User: The target is the septum site-determining protein MinC from Salmonella enterica.

Target sequence: MFRFVPVSAFMAPQCDLIVTSHVSAGAELIADGNIHVYGMMRGRALAGASGDREAQIFCTHLTAELVSIAGVYWLSDKIPAEFYGKAARLRLADNALTVQPLN

Starting binder: SSPTITLDIQKDDDNPDKIRVKVIVEDKDGKEKVYKLESKSGDPEDIEELFREAMEKVKEILQ

Predicted complex (target, then binder):
């Protein structure tokens, strides 16, 4: 499997961030808006980083070390096992992270 | 409505250890600016430098 060497952190202030490749473990994506990863999301994704509770994370393969929306986060051990490696949409609902299939 | 940054990442056809990144910055009106960047080599520090350049360009556009 092709590997994309990570940036320590890529910050998208005041923007949505779209990445069309795999995100390696150890890499960190930070955006004030939504984050979309069209690839394996192995690293860390922090959407809504300035407090936007409506921000969402979309990925085609959810394998993240950490996901966060507006400071509410899961480490990998909180990600429901049935979603590992699956296409997934994360959002806040009732002040808690939720994950659902993209279909 | 929100501005968007797209990192369109591809391997270099001639040197698969290198990557090319097309940075697409789309403003709230749908107008795009596109910047094409290429790593010097496949070494991790050169790839990090590529993304640091990308971040700097994005900050200039959004300020």
């Amino acid at each position: 499997m092709f590997r994309f060497v990570p940036v320590s952190a890529f910050m998208a202030p005041q923007c949505d961030l779209i990445v069309t490749s795999h995100v390696s473990a150890g890499a960190e994506l930070i955006a004030d808006g939504n984050i979309h990863v069209y690839g394996m999301m192995r690293g860390r994704a922090l959407a809504g980083a300035s407090g936007d509770r409506e921000a969402q994370i979309f990925c085609t393969h959810l394998t993240a070390e950490l996901v966060s929306i507006a400071g509410v986060y899961w480490l990998s051990d909180k990600i429901p096992a049935e979603f590992y490696g699956k296409a997934a949409r994360l959002r806040l609902a009732d002040n808690a992270l939720t994950v659902q299939p993209l279909n | 409505s929100s501005p968007t940054i797209t990192l369109d990442i591809q391997k270099d056809d001639d040197n698969p250890d290198k990557i090319r990144v097309k940075v697409i910055v789309e403003d709230k009106d749908g107008k795009e600016k596109v910047y094409k960047l290429e790593s010097k080599s496949g070494d991790p520090e050169d790839i990090e430098e590529l993304f640091r350049e990308a971040m700097e360009k994005v900050k200039e556009i959004l300020q």

Expert: All structures here, and all verdicts on whether binding rises, falls or holds, are computed rather than measured.

User: The first design edits the binder's helix with F51L and E56R. Phe51 rests on the target's Phe4 and Phe10, while Glu56 has no steady contact. True or false: relative to the starting binder, these edits would favor binding.

Expert: False; they are predicted to disfavor it strongly. Leu51 only grazes the target's Val5 and Phe10, Arg56 finds no partner, and the binder's Ile9 loses its backbone hydrogen bond to MinC's Thr20. Lost aromatic packing is a plausible cause. The start remains the running best.

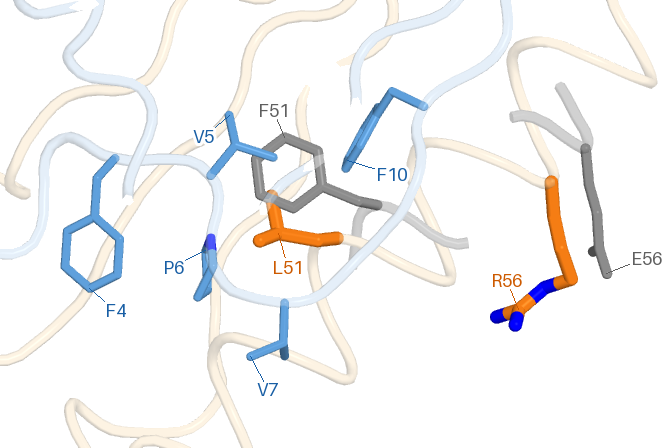
F51L and E56R with target Phe4, Val5 and Phe10; close-ups show old side chains gray, new ones orange and target residues blue. These views use one predicted model apiece and draw its polar contacts as dashes; a bond that most other predictions lack is treated as absent in the text.

User: Now F51L comes with I9L. Ile9, on the binder's first strand, touches the target's Phe4 and Ser21, and its backbone bonds to Thr20. Is this design expected to bind less well than the running best?

Expert: Yes, weaker binding is predicted. Leu9 loses that bond and merely brushes the target's Thr20 and Ser21, while Leu51 meets Pro6. Neither holds MinC's Phe4, which may explain the decline.

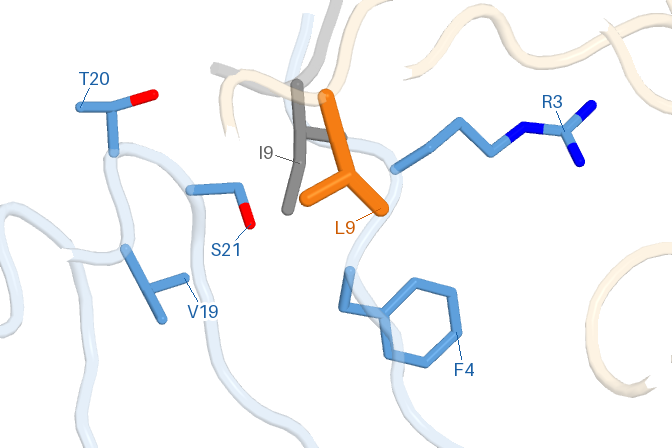
I9L with target Phe4, Thr20 and Ser21.

User: Could F51L with K11P give a tighter hold? Lys11, on the first strand, lies against the target's Phe2.

Expert: No, the predicted hold is looser. Pro11 has no lasting contact, and Leu51 sits on the target's Val7. Both edits give up packing against aromatic rings, so either could be responsible.

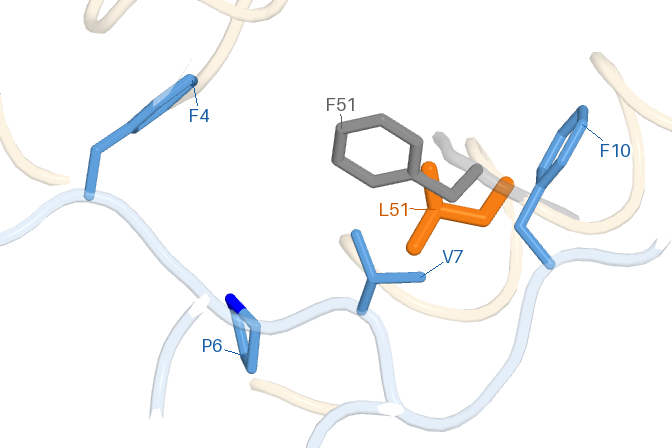
F51L with target Phe4, Val7 and Phe10.

User: Is it true that T4Y and I9Y would leave binding unaffected? Thr4 shares Ile9's strand and touches the target's Ile18.

Expert: Yes, essentially unaffected in the prediction, so the running best stays. Tyr4 covers the target's Asp16 and Ile18. Tyr9 meets its Phe4, Val19 and Ser21, and hydrogen-bonds to Ser21 and the His22 backbone. Both sites seem to have room for a ring, without net benefit.

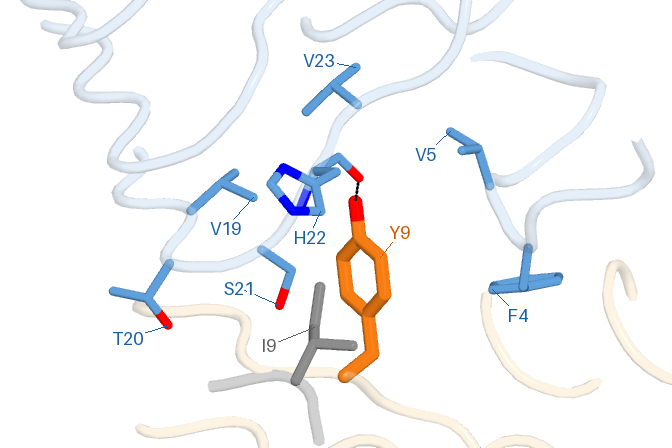
I9Y with target Phe4, Val19, Ser21 and His22.

User: The helix's Met55 lies on the target's Phe10 and Met11. True or false: F51W with M55W would favor binding.

Expert: False; the pair is expected to disfavor it. Trp51 contacts the target's Val5 and Pro6, and Trp55 its Met11 and Pro13. Neither packs against Phe10, perhaps because the larger rings fit poorly there.

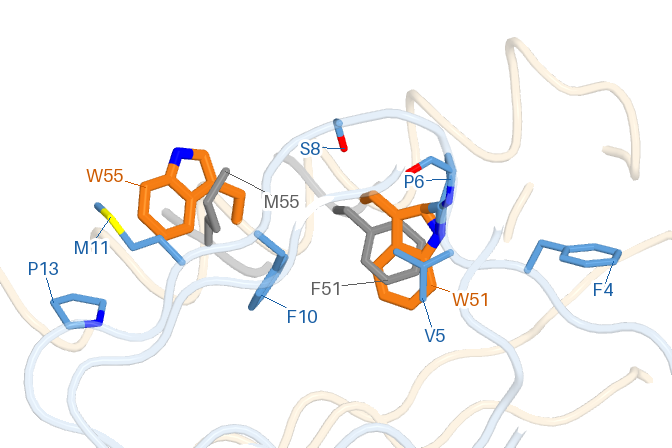
F51W and M55W with target Pro6, Phe10, Met11 and Pro13.

User: At those same positions, would one anticipate F51I with M55E to bind less well?

Expert: Yes, weaker binding is predicted. Ile51 only skims the target from Pro6 to Phe10. Glu55 keeps the contact with MinC's Phe10 and hydrogen-bonds to the Met11 backbone, so the missing ring at 51 seems the likelier cause.

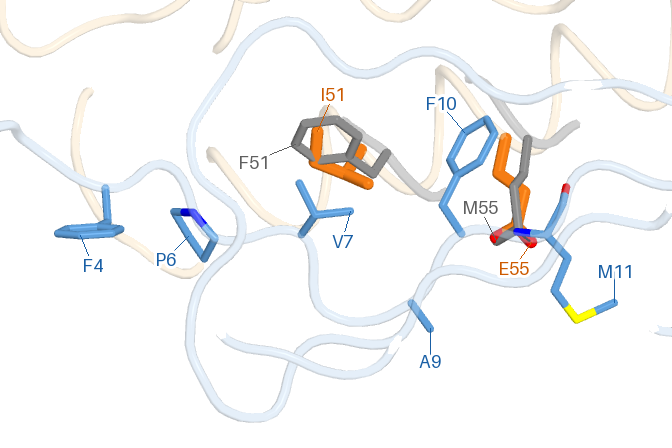
F51I and M55E with target Phe4, Phe10 and Met11.

User: Could S2Y with L7K tighten the hold? Ser2, in the opening loop, brushes the target's Asp16. Leu7, on the first strand, nestles against its Phe10 and Leu17 and makes backbone bonds with Ile18 and Thr20.

Expert: No, a far looser hold is predicted. The binder has no reliable placement, so new contacts are unknown. Putting lysine's charge into a hydrophobic site is probably costly.

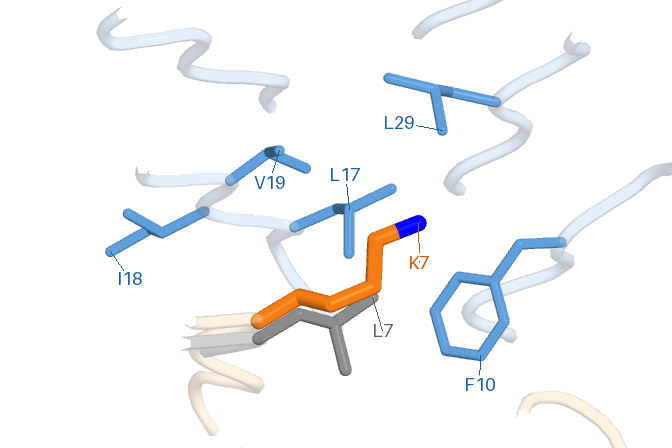
L7K with target Phe10, Leu17 and Ile18.

User: Is it true that I5F with L62V would leave binding unaffected? Ile5, on the first strand, touches the target's Ala12, Cys15 and Leu17, with backbone bonds to Asp16 and Ile18. The helix's Leu62 also meets Cys15.

Expert: No, predicted binding drops sharply, and the pose is too uncertain to read. A ring at 5 may crowd the site, while the shorter valine may fall short of MinC's Cys15.

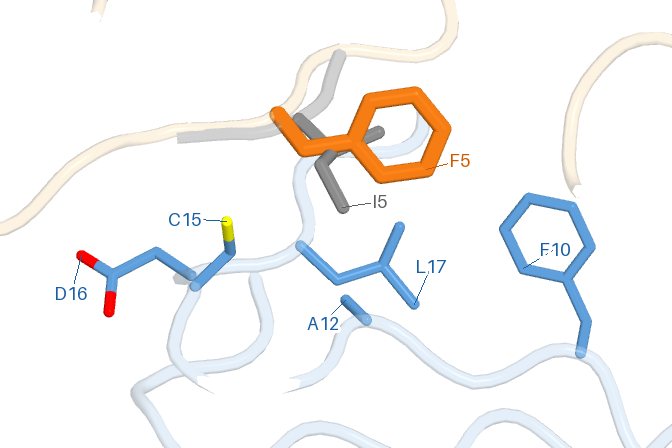
I5F with target Ala12, Cys15 and Leu17.

User: The loop's Pro3 pairs its backbone with the target's Asp16. True or false: P3E with L7I would favor binding.

Expert: False; predicted binding is much weaker, with no trustworthy pose. Isoleucine branches nearer the backbone than leucine and may fit badly, or Glu3 may repel the target's Asp16.

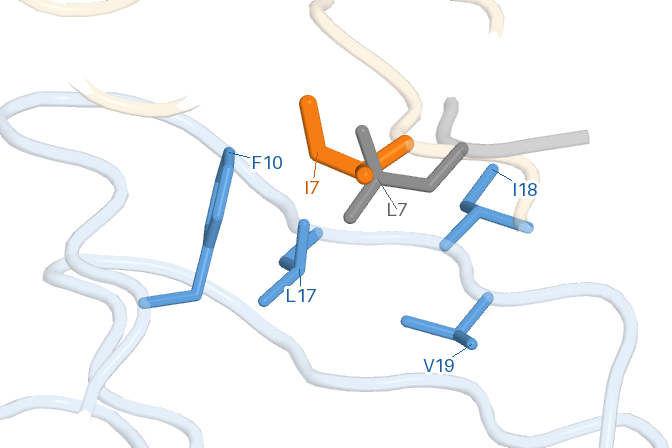
L7I, laid onto the earlier design's pose, with target Phe10 and Leu17.

User: Is I47T with M55V expected to bind less well than the running best? The helix's Ile47 just grazes the target's Val5.

Expert: Yes, a decline is predicted. Thr47 meets the target's Pro6, and Val55 keeps Phe10 but loses Met11, probably for lack of reach. The binder's Ile9 also loses its backbone bond.

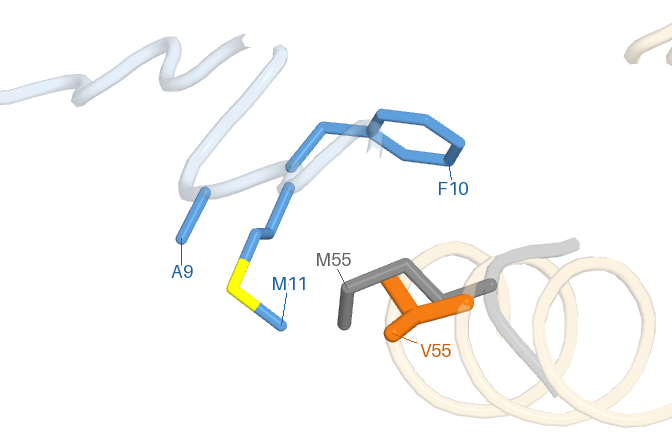
M55V with target Phe10 and Met11.

User: Could L7F with F51E, replacing both residues that span the target's Phe4, Phe10 and Leu17, give a tighter hold?

Expert: No, the computed hold is much looser. Phe7 retains the backbone bonds and touches the target's Phe4 and Leu17. Glu51 meets its Phe4 and Pro6, hydrogen-bonding to the Phe4 backbone. Both abandon Phe10, suggesting a disrupted hydrophobic cluster.

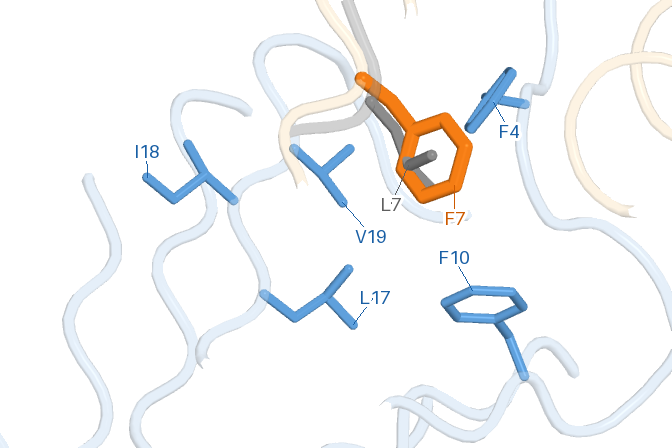
L7F with target Phe4, Phe10 and Leu17.

User: Is it true that I5M with E48R would leave binding unaffected? The helix's Glu48 touches and hydrogen-bonds to the target's Ser8.

Expert: No, a large drop is predicted. Met5 keeps the backbone pairing but trades the target's Leu17 for Phe10, and Arg48 hardly reaches its Val7. Methionine may fill the site less snugly than isoleucine, though Arg48 could share the blame.

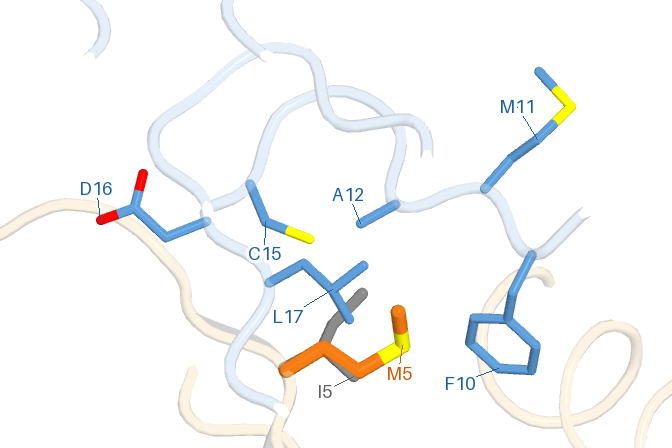
I5M with target Phe10, Ala12, Cys15 and Leu17.

User: True or false: T4L with M55K, at the sites touching the target's Ile18, Phe10 and Met11, would favor binding.

Expert: False; the prediction is strongly unfavorable. Leu4 adds the target's Asp16, but Lys55 loses Met11, and the binder's Leu7 slips off MinC's Leu17. Since position 4 tolerates tyrosine in an earlier design, lysine seems the likelier culprit.

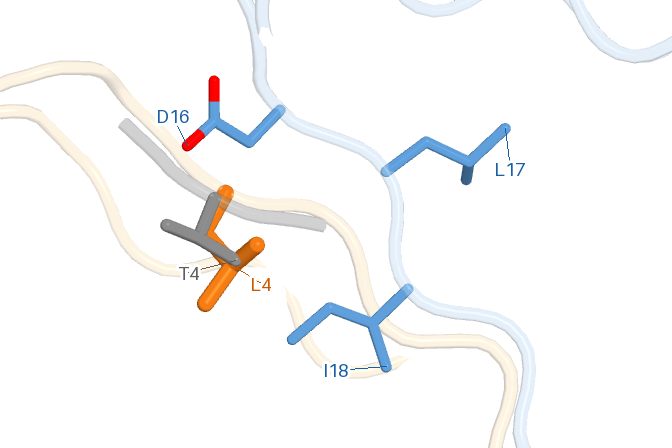
T4L with target Asp16 and Ile18.

User: Would one anticipate S2G with E48R, beside the target's Asp16 and Ser8, to bind less well?

Expert: Yes, weaker binding is expected. Gly2 brushes the target's Gln14, and Arg48 makes only glancing contact with Ser8. Both Arg48 designs also separate the binder's Leu62 from MinC's Cys15, hinting at a shifted helix.

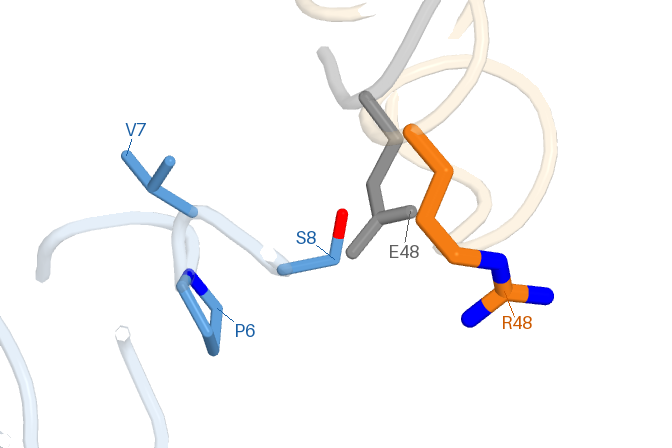
E48R with target Val7 and Ser8.

User: Could D13P with V58S tighten the hold? Neither Asp13, in a loop, nor Val58, in the helix, steadily touches the target.

Expert: Yes, a tighter hold is predicted, and this becomes the running best. Pro13 makes no steady contact, Ser58 grazes the target's Phe10, and the binder's Ile5 now packs against that ring. These contacts explain little; proline may stiffen the loop.

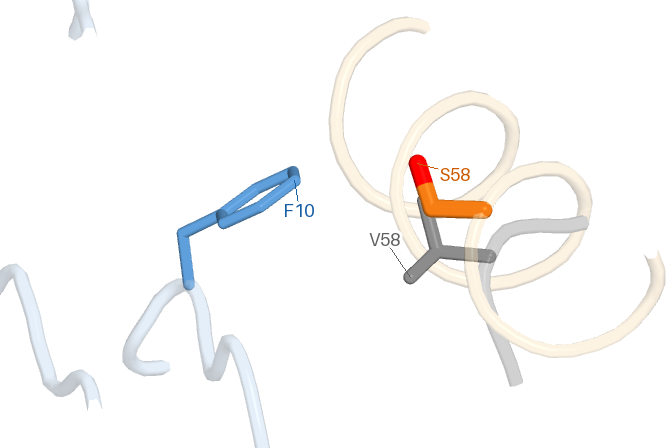
V58S with target Phe10.

User: With those edits carried forward, is it true that S2R and M55E would leave binding unaffected? Ser2 still brushes the target's Asp16, and Met55 lies on its Phe10 and Met11.

Expert: No, predicted binding rises, making this the running best. Arg2 forms salt bridges with the target's Asp16 and Asp52 and packs against Gln14, Cys15 and Gly33. Glu55 keeps both of methionine's contacts and hydrogen-bonds to MinC's Met11 backbone. Arginine suits that acidic patch, but either edit may supply the gain.

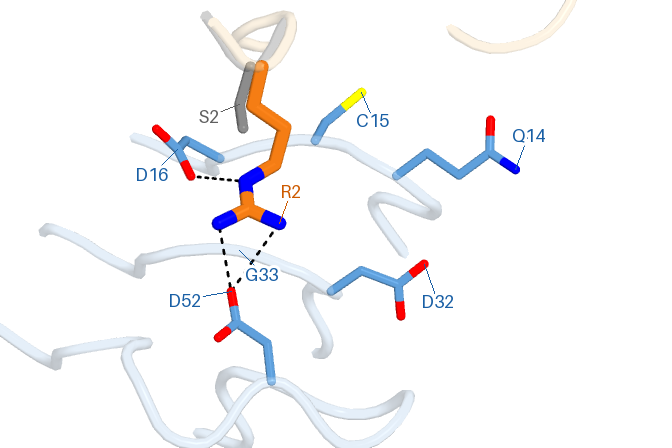
S2R with target Gln14, Asp16, Gly33 and Asp52.

User: Phe51 now rests on the target's Val5 and Pro6, while Glu38, on the third strand, has no steady contact. True or false: relative to the new running best, E38R with F51L would favor binding.

Expert: False; they are computed to disfavor it. Arg38 finds no partner, and Leu51 only skims the target's Pro6 and Phe10. Every Leu51 design falls behind, which suggests leucine cannot match the ring's packing.

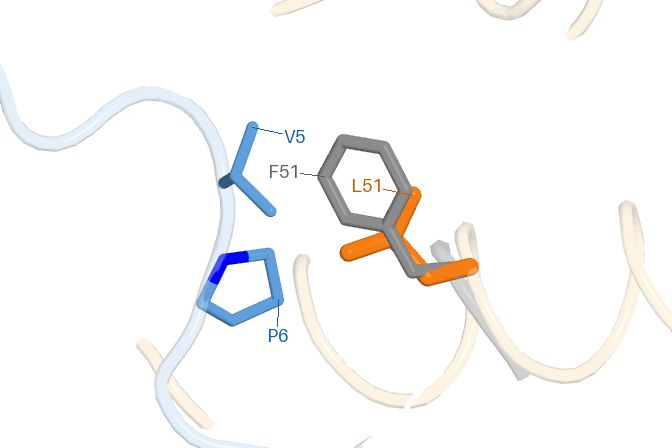
F51L with target Val5 and Pro6.

User: Is D8S with F51Y expected to bind less well than the running best? Asp8, on the first strand, touches and hydrogen-bonds to the target's Thr20.

Expert: Yes, much weaker binding is predicted. Ser8 loses that bond, and the binder's Ile9 switches its backbone bond from MinC's Thr20 to Ser21. Tyr51 makes only light contacts along the target's Val5 to Phe10. Its hydroxyl may hinder packing, and serine may be too short to anchor the strand.

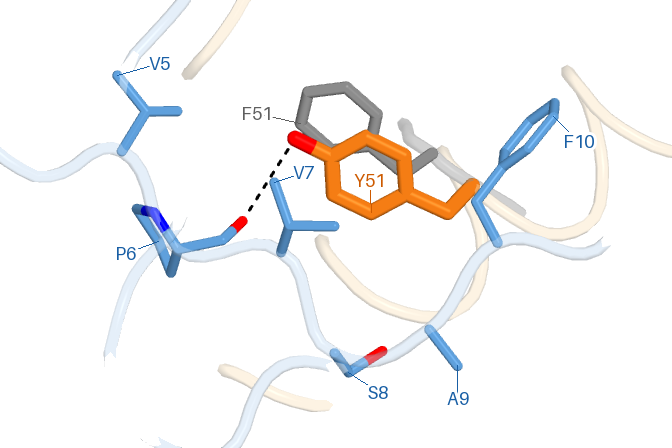
F51Y with target Val5, Pro6 and Phe10.

User: Which design is best overall, and what does this target want?

Expert: The best carries S2R, D13P, M55E and V58S, and is predicted, with a confidently modelled interface, to bind far better than the start.

Final binder: SRPTITLDIQKDPDNPDKIRVKVIVEDKDGKEKVYKLESKSGDPEDIEELFREAEEKSKEILQ

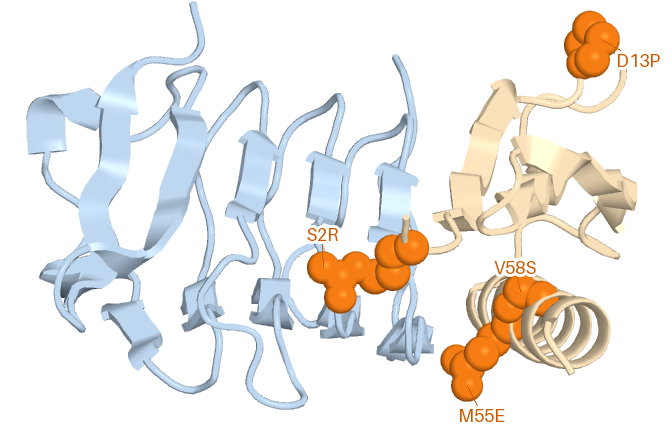
The final complex, with the target pale blue, the binder pale orange and side chains that differ from the start as orange spheres.

Because the edits come in pairs, individual preferences are inferences. The predictions favor a binder strand whose backbone pairs with the target's Asp16, Ile18 and Thr20. The binder's Ile5 and Leu7 supply aliphatic packing against MinC's Phe10 and Leu17, and its Asp8 bonds to Thr20. Binder positions 4 and 9 appear to tolerate tyrosine.

On the helix, the predictions favor phenylalanine at 51, glutamate at 48 beside the target's Ser8, and a side chain at 55 that reaches both its Phe10 and Met11, as methionine and glutamate can. Arginine at binder position 2 complements the target's Asp16 and Asp52. The binder's Pro13 and Ser58 help as a pair, for unclear reasons.

The predictions argue against reshaping binder positions 5 and 7, replacing Phe51 even with another aromatic, or using arginine at 48 or lysine, valine or tryptophan at 55.